# Mutating a minibinder against a TPP-binding domain

The binder covered a largely helical surface of its target, a thiamine pyrophosphate enzyme N-terminal TPP-binding domain-containing protein. Glycines and aliphatic side chains lined this patch, with charged and polar residues around them.

Target sequence: MNKESVDAVISGLKKAGVSVVCYLPDSLLKELYPALDADPDIRTIPVTNEGEGAAICGGVFLSGRKAALIMENSGLRASVEHLARLGLGSGIPVIMLMSHRGDLGENNWWAIPHGITMEPILDALRIPYRIVKDAGEIGQAISDSYAWSHTAYHHSAVVLSGGIVR

Starting minibinder, 79 residues: MSRKLTTREQLRNVMRQYVPEDMDEVDEIVDDDDLSDREVIKKIARRFLEESNDNTFKAFSWAIVEIFEDDERRRRRRR

Predicted complex (target, then binder):
């Protein structure tokens, strides 16, 4: 992940008023996590389970602050039960930023399931998403995700793909 | 999905999902008009954090308490 994309994620989150980031680190976004940890305006909460991360973001929302959950797209599968309870059951939105494993052009056999299951799971949970491929798209995608989720009281996702994660 | 939920309605909805057997106690706290929304949320989280065996709800409740304490620390540094 290049510096331009790291800066765009952090700037986009801060412009949206995000002050808490819950994350499970993955290798595609490895440059992002130290930069988030170093930002004095962002409280970071590393987790070992993405579903727990979703629950934490839900609690942050109810406390009156804005959070993001940052994870690999495989973490969507780990979070399904939690996302269903929070969004569909309780009207508590979680905004997710996910690295895009298993897209067309993938060379790692183990990553294919992460890509091919992502959109069907998002659709089944009724979670709108935007797949962004360039650093210039990141800020607007984040802004639109928070506006929608805080109007609808449901989850949304920004999928970090293409040149962002190459 | 177009109806705007209040903070207390969202709290009640999540509590119904995790502690349906305790909703009389939850409703008593949530309906207390002498408490602010922040006080209601804190009281619910602290009351049920120790009582729940559900790890997701514990994480949810922990986050509420932690953020309120972080807000207190931030206010003290500004004074």
């Amino acid at each position: 992940m290049n510096k331009e994309s790291v800066d765009a994620v952090i700037s986009g989150l801060k412009k949206a008023g995000v002050s808490v980031v819950c994350y499970l680190p993955d290798s595609l976004l490895k440059e992002l996590y130290p930069a988030l940890d170093a930002d004095p305006d962002i409280r970071t909460i590393p987790v070992t389970n993405e579903g727990e991360g979703a629950a934490i973001c839900g609690g942050v929302f109810l406390s009156g602050r804005k959070a993001a959950l940052i994870m690999e797209n495989s973490g969507l599968r780990a979070s399904v039960e939690h996302l269903a309870r929070l969004g569909l059951g309780s009207g508590i939105p979680v905004i997710m930023l996910m690295s895009h494993r298993g897209d067309l052009g993938e060379n790692n056999w183990w990553a294919i399931p992460h890509g091919i299951t992502m959109e069907p799971i998002l659709d089944a949970l009724r979670i709108p998403y935007r797949i962004v491929k360039d650093a210039g798209e990141i800020g607007q995608a984040i802004s639109d995700s928070y506006a929608w989720s805080h109007t609808a009281y449901h989850h949304s996702a920004v999928v970090l793909s293409g040149g962002i994660v190459r | 999905m177009s109806r705007k939920l209040t903070t207390r309605e969202q709290l009640r909805n999540v509590m119904r999902q995790y502690v349906p057997e305790d909703m009389d106690e939850v409703d008593e706290i949530v309906d207390d008009d002498d408490l602010s929304d922040r006080e209601v949320i804190k009281k619910i989280a602290r009351r049920f954090l120790e009582e729940s065996n559900d790890n997701t709800f514990k994480a949810f409740s922990w986050a509420i308490v932690e953020i309120f304490e972080d807000d207190e620390r931030r206010r003290r540094r500004r004074r």

All structures were computed, and every statement about binding is a prediction from a modelled interface, not a measurement.

The binder engaged mainly through helices 1 and 4. Each variant was made from, and compared with, the working design, meaning the best binder up to that point.

## 1. Position 63

Proline in place of Ala63 was predicted to weaken binding greatly. Alanine, in helix 4, had rested against the target's Ile56 and Gly59, whereas the variant could not be placed reliably. Proline lacks a backbone amide hydrogen and may have distorted the helix. Alanine stayed.

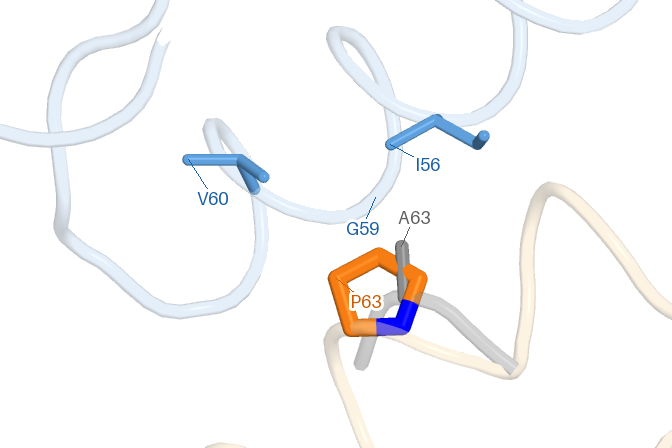
Proline (orange) in place of Ala63 (gray), with target residues Ile56, Gly59 and Val60 in blue. The close-ups each come from a single predicted structure, whose polar contacts are dashed; the discussion ignores those that don't recur across predictions.

## 2. Position 10

With isoleucine in place of Gln10, predicted affinity increased. Glutamine, in helix 1, had hydrogen-bonded to the backbone of target Gly91, while isoleucine nestled among target Leu62, Ile92 and Tyr153. Covering this hydrophobic cluster apparently outweighed losing that bond and the contacts of binder Leu11 and Phe60 with target Leu62 and Leu86, respectively. This became the working design.

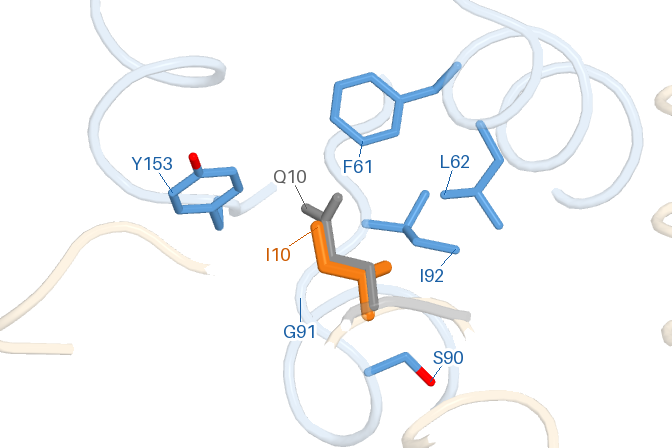
Isoleucine in place of Gln10, with target Leu62, Gly91, Ile92 and Tyr153.

## 3. Positions 5, 13 and 73

Tryptophan in place of Leu5, tyrosine in place of Asn13 and glutamine in place of Arg73 sent computed binding sharply down. Leu5, in a loop, had held target Tyr153 through packing and a backbone hydrogen bond. Asn13 had lain against target Ser90, and Arg73 near target Arg43. No dependable bound arrangement emerged, so the cause remained unclear, and all three were discarded.

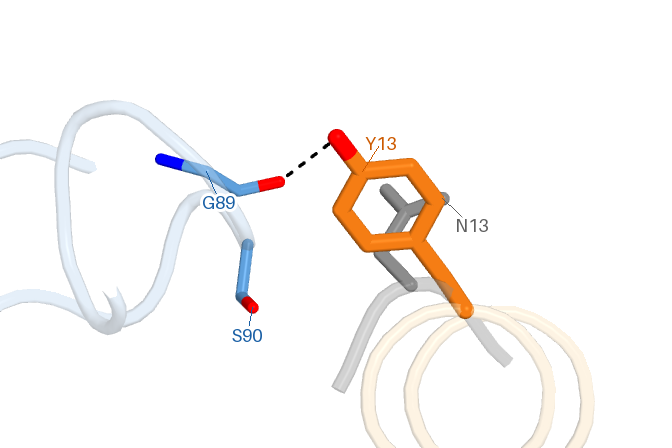
Tyrosine in place of Asn13, with target Gly89 and Ser90.

## 4. Position 71

Glutamate in place of Asp71 left predicted affinity about the same. A salt bridge from helix 4 to target Arg65 dwindled to a glancing contact, suggesting that this pairing contributed little. The working design kept aspartate.

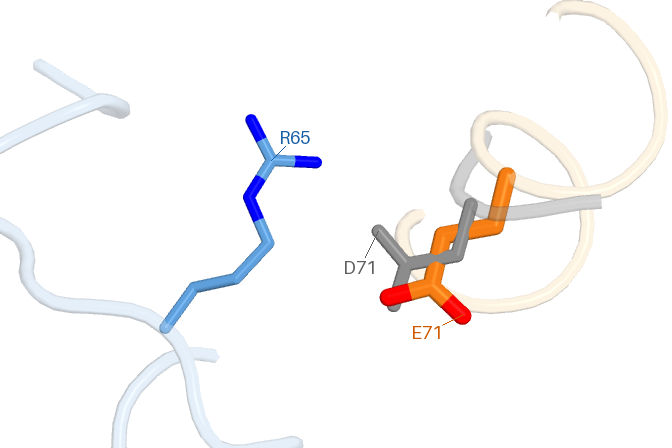
Glutamate in place of Asp71, with target Arg65.

## 5. Position 63

The modelled interaction got much weaker with tyrosine in place of Ala63. Alanine's fit against target Ile56 and Gly59 gave way to a complex with no trustworthy geometry. The helices probably approached too closely here to admit an aromatic ring, and the mutation was dropped.

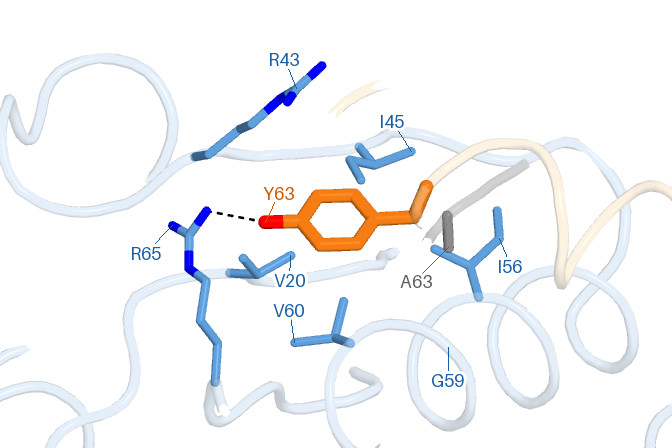
Tyrosine in place of Ala63, with target Ile45, Ile56, Gly59 and Val60.

## 6. Positions 59, 67 and 74

Tryptophan in place of Ala59, tyrosine in place of Ile67 and isoleucine in place of Arg74 greatly decreased predicted affinity. All lay in helix 4. Tryptophan pressed against target Glu52 and Ile56, which alanine had only grazed, and hydrogen-bonded to the glutamate. Tyrosine left target Ser63 and reached target Val20, Arg43 and Ile45, while Ile74 removed a positive charge near target Arg65.

Binder Trp62 lost contact with target Ile56, hinting that the added bulk disturbed the helix's seating. No single mutation could be blamed, and none was kept.

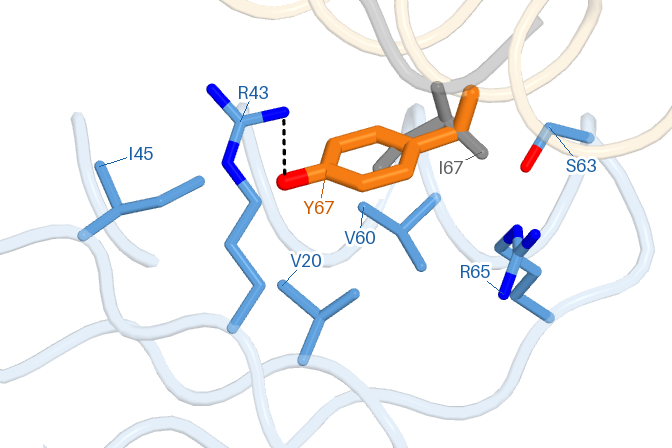
Tyrosine in place of Ile67, with target Val20, Arg43, Ile45, Val60 and Arg65.

## 7. Position 10

Computed binding went down steeply with tryptophan in place of Ile10. The ring kept isoleucine's partners, added target Phe61 and Gly91, and hydrogen-bonded to the latter's backbone. However, binder Leu5 lost both its packing and its hydrogen bond with target Tyr153, so the larger residue may have displaced the neighbouring loop. Isoleucine was retained.

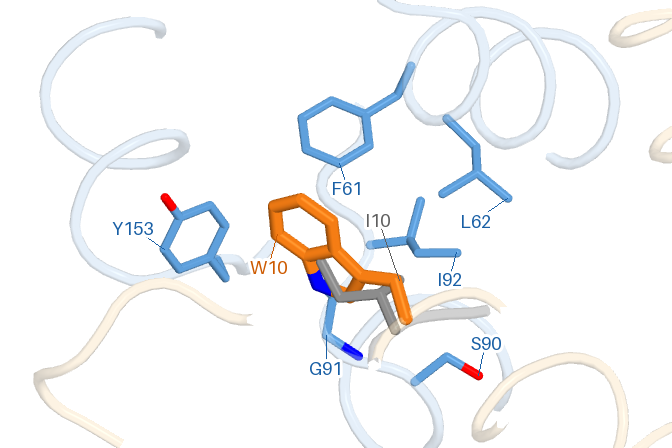
Tryptophan in place of Ile10, with target Phe61, Leu62, Gly91, Ile92 and Tyr153.

## 8. Positions 2, 7 and 56

Histidine in place of Ser2, proline in place of Thr7 and alanine in place of Thr56 were together predicted to strengthen binding. Before and after, position 2 had no lasting contact and position 7 only brushed target Leu62. Thr56, in helix 4, had hydrogen-bonded to target His82, whereas alanine simply sat against target Glu52 and His82.

Binder Tyr18 now hydrogen-bonded to that histidine, and binder Leu11 and Ile41 met target Leu62, although binder Gln17 lost hydrogen bonds. Removing the threonine hydroxyl may have freed the histidine, but this variant did not separate the mutations. All three entered the working design.

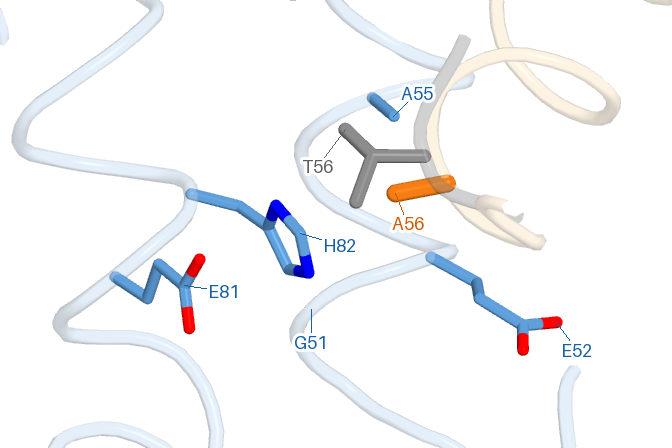
Alanine in place of Thr56, with target Glu52, Ala55 and His82.

## 9. Position 66

With glutamine in place of Glu66, computed binding held roughly steady. This helix 4 residue exchanged its salt bridge with target Arg43 for a hydrogen bond, and binder Asp70 lost its bridge to the same arginine. A neutral polar partner seemed sufficient, but glutamate stayed.

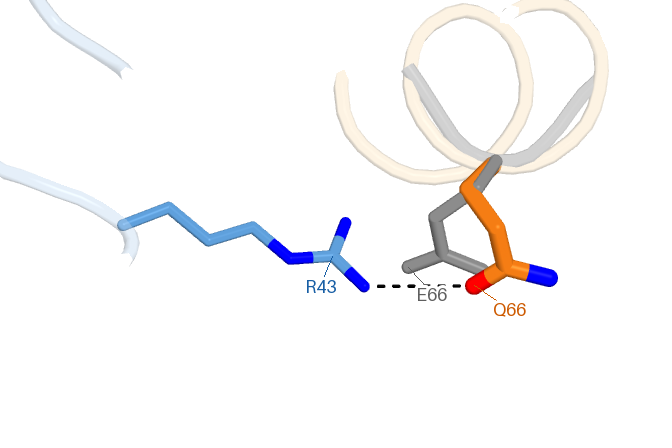
Glutamine in place of Glu66, with target Arg43.

## 10. Positions 3, 18 and 66

Glycine in place of Arg3, phenylalanine in place of Tyr18 and glutamine in place of Glu66 made the modelled interaction far weaker. Phenylalanine lost target His82, and glutamine again hydrogen-bonded to target Arg43. Position 3 had no stable partner either way, but glycine may have loosened its loop, since binder Leu5 lost its backbone bond to target Tyr153. The variant was set aside.

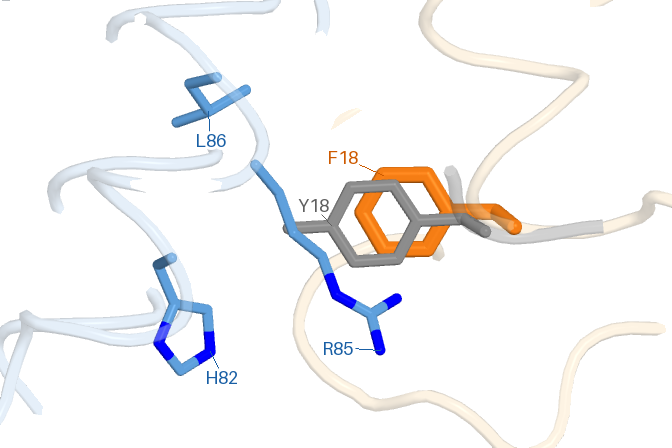
Phenylalanine in place of Tyr18, with target His82, Arg85 and Leu86.

## 11. Position 62

Predicted affinity decreased with phenylalanine in place of Trp62. Tryptophan had extended from helix 4 to target Ile45, whereas the smaller ring found no consistent partner, probably for lack of reach. Tryptophan remained.

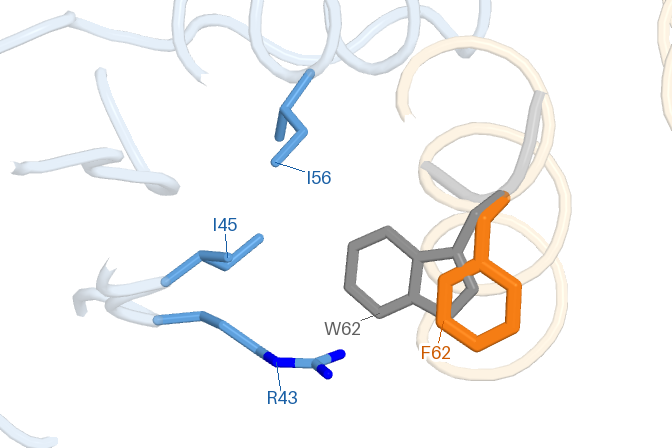
Phenylalanine in place of Trp62, with target Arg43, Ile45 and Ile56.

## 12. Position 63

Glycine in place of Ala63 was predicted to weaken binding severely. It only skimmed target Ile56, Gly59 and Val60, and binder Ala59 also lost its packing against target Ile56. Alanine's methyl group likely both filled a small space and steadied the helix, which would fit the proline and tyrosine results too. Alanine was kept.

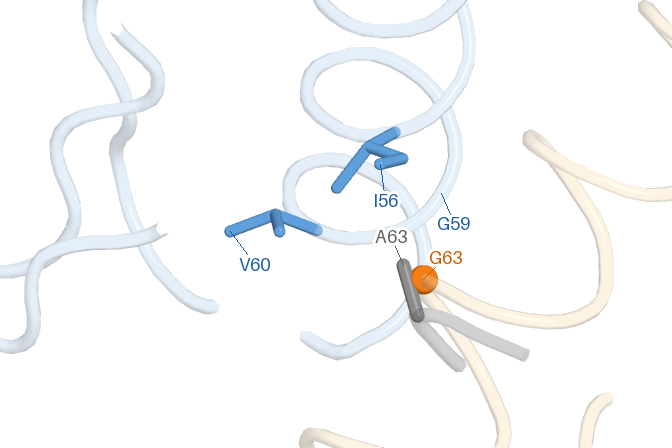
Glycine in place of Ala63, with target Ile56, Gly59 and Val60.

## 13. Position 18

On its own, phenylalanine in place of Tyr18 made the modelled interaction weaker. The helix 1 ring still lay against target Arg85 but lost its hydrogen bond and packing with target His82, pointing to a useful role for the hydroxyl. The decline was smaller than in variant 10, suggesting that the accompanying mutations had added to the cost there. Tyrosine stayed.

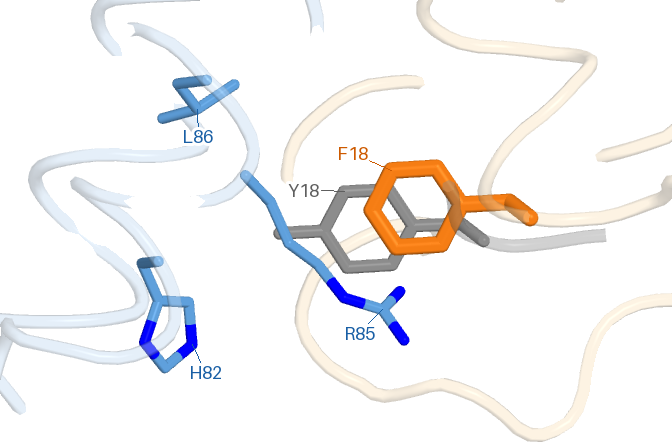
Phenylalanine in place of Tyr18, shown with target His82, Arg85 and Leu86.

## 14. Position 17

Tryptophan in place of Gln17 brought a large decrease in predicted affinity. Packing from helix 1 against target Arg85 and Gly89 persisted, but the residue's backbone hydrogen bond to that arginine vanished. Binder Asn13 and Tyr18 also lost their bonds to target Ser90 and His82, respectively, perhaps because the indole shifted the helix. Binder Asp54 gained a salt bridge to target Arg85, apparently too little to compensate. The mutation was rejected.

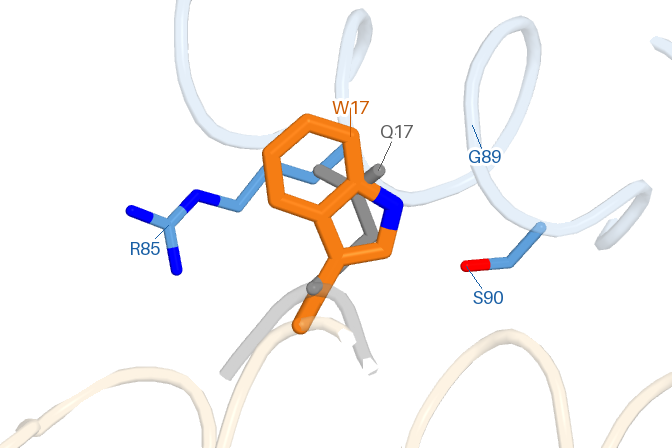
Tryptophan in place of Gln17, with target Arg85, Gly89 and Ser90.

## 15. Positions 38, 64 and 70

With lysine in place of Arg38, methionine in place of Ile64 and glycine in place of Asp70, computed binding went far down. Position 38, in helix 3, lost a faint contact with target Ser63. Methionine kept target Gly59 and reached target Leu62, which binder Ile41 no longer touched. Glycine removed salt bridges to target Arg43 and Arg65 and may have destabilized helix 4. These effects could not be separated, and none of the mutations was carried forward.

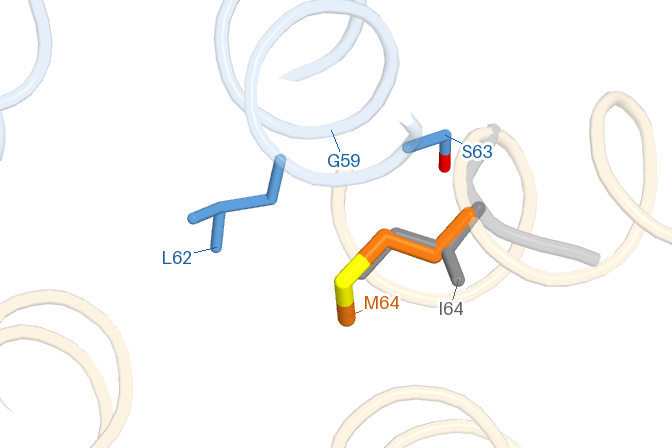
Methionine in place of Ile64, with target Gly59, Leu62 and Ser63.

## 16. Position 60

Tyrosine in place of Phe60 greatly weakened the modelled interaction. Phenylalanine, in helix 4, had fitted among target Ala55, Gly58, Gly59, Leu62 and Ile92, but the variant had no credible placement. This nonpolar hollow probably offered a hydroxyl neither room nor a partner. Phenylalanine was retained.

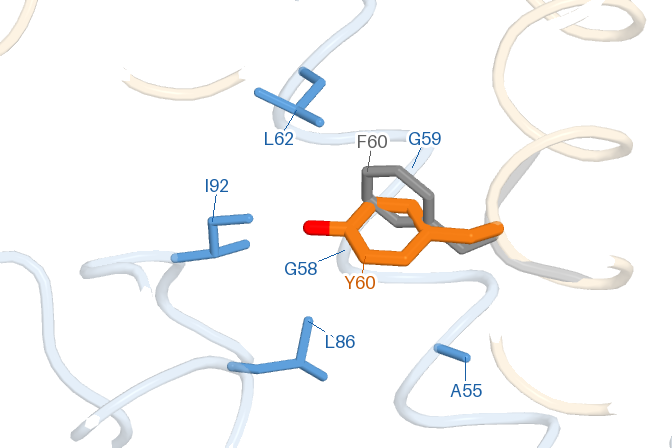
Tyrosine in place of Phe60, with target Ala55, Gly58, Gly59, Leu62 and Ile92.

## 17. Position 56

Computed binding went down with serine in place of Ala56. Packing against target Glu52 and His82 gave way to a hydrogen bond with the histidine, while binder Tyr18 lost its own bond to it. Threonine had shown the same bonding pattern, supporting the inference that a hydroxyl here competed with the tyrosine. Alanine remained.

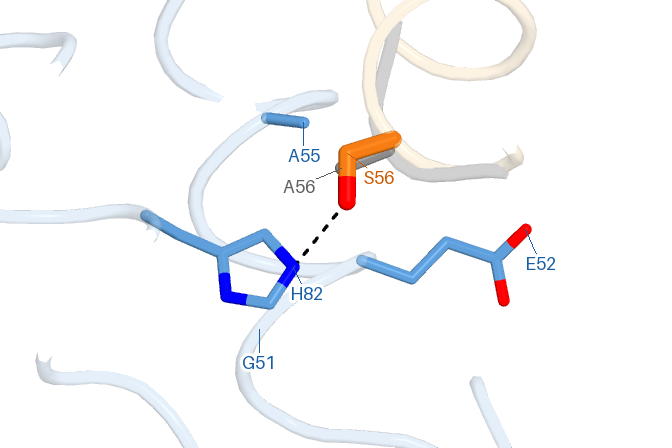
Serine in place of Ala56, with target Glu52, Ala55 and His82.

## 18. Position 73

Asparagine in place of Arg73 made little difference to predicted affinity. It removed a helix 4 positive charge near target Arg43, but binder Asp70 lost its salt bridge to that residue. The effects may have cancelled, or both may have been minor. The working design was unchanged.

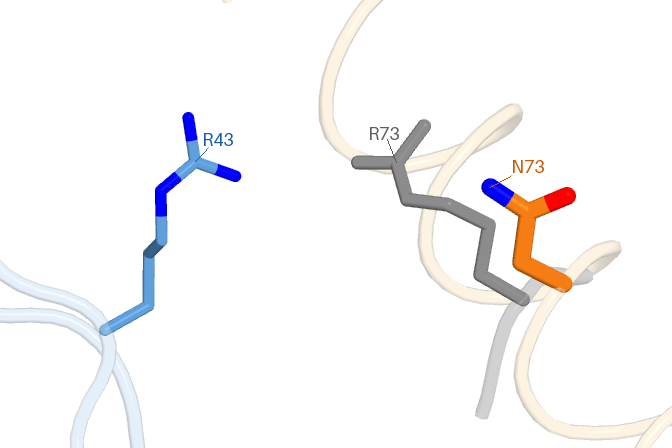
Asparagine in place of Arg73, with target Arg43.

## The resulting design

The best design was variant 8: MHRKLTPREILRNVMRQYVPEDMDEVDEIVDDDDLSDREVIKKIARRFLEESNDNAFKAFSWAIVEIFEDDERRRRRRR

It carried histidine in place of Ser2, proline in place of Thr7, isoleucine in place of Gln10 and alanine in place of Thr56. Its interface was modelled with confidence, and its predicted binding was far stronger than the starting design's.

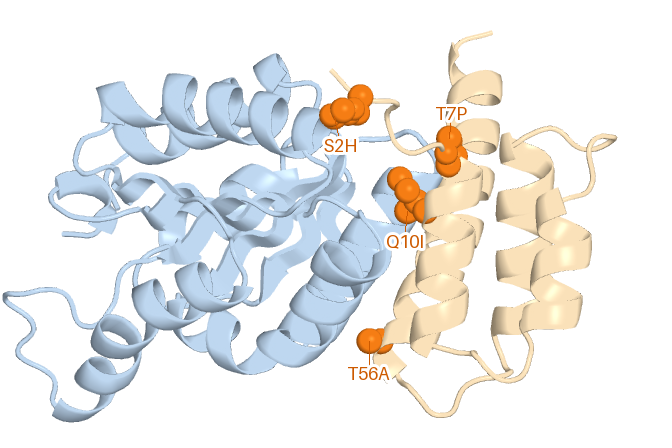
The whole final complex, with the target pale blue, the binder pale orange and side chains that differ from the start as orange spheres.

## What this target wants from a binder

The predictions favored closely fitted nonpolar side chains on binder helix 4: Phe60 in the hollow over target Gly58 and Gly59, Ala63 where the helices met, Trp62 reaching target Ile45, and Ala56 beside target His82. On helix 1, they favored a medium-sized aliphatic residue, isoleucine, at position 10, glutamine over tryptophan at 17, and a tyrosine at 18 able to hydrogen-bond to target His82. Binder positions 66, 71 and 73, near the target's arginines, each tolerated the polar replacement tried, without predicted gain.

The predictions argued against bulky rings at binder positions 10, 17 and 63, proline or glycine at 63, a smaller ring at 62, and hydroxyls at 56 or 60. Extra contacts from a larger side chain did not reliably raise predicted affinity, and they often came at the expense of a neighbour's.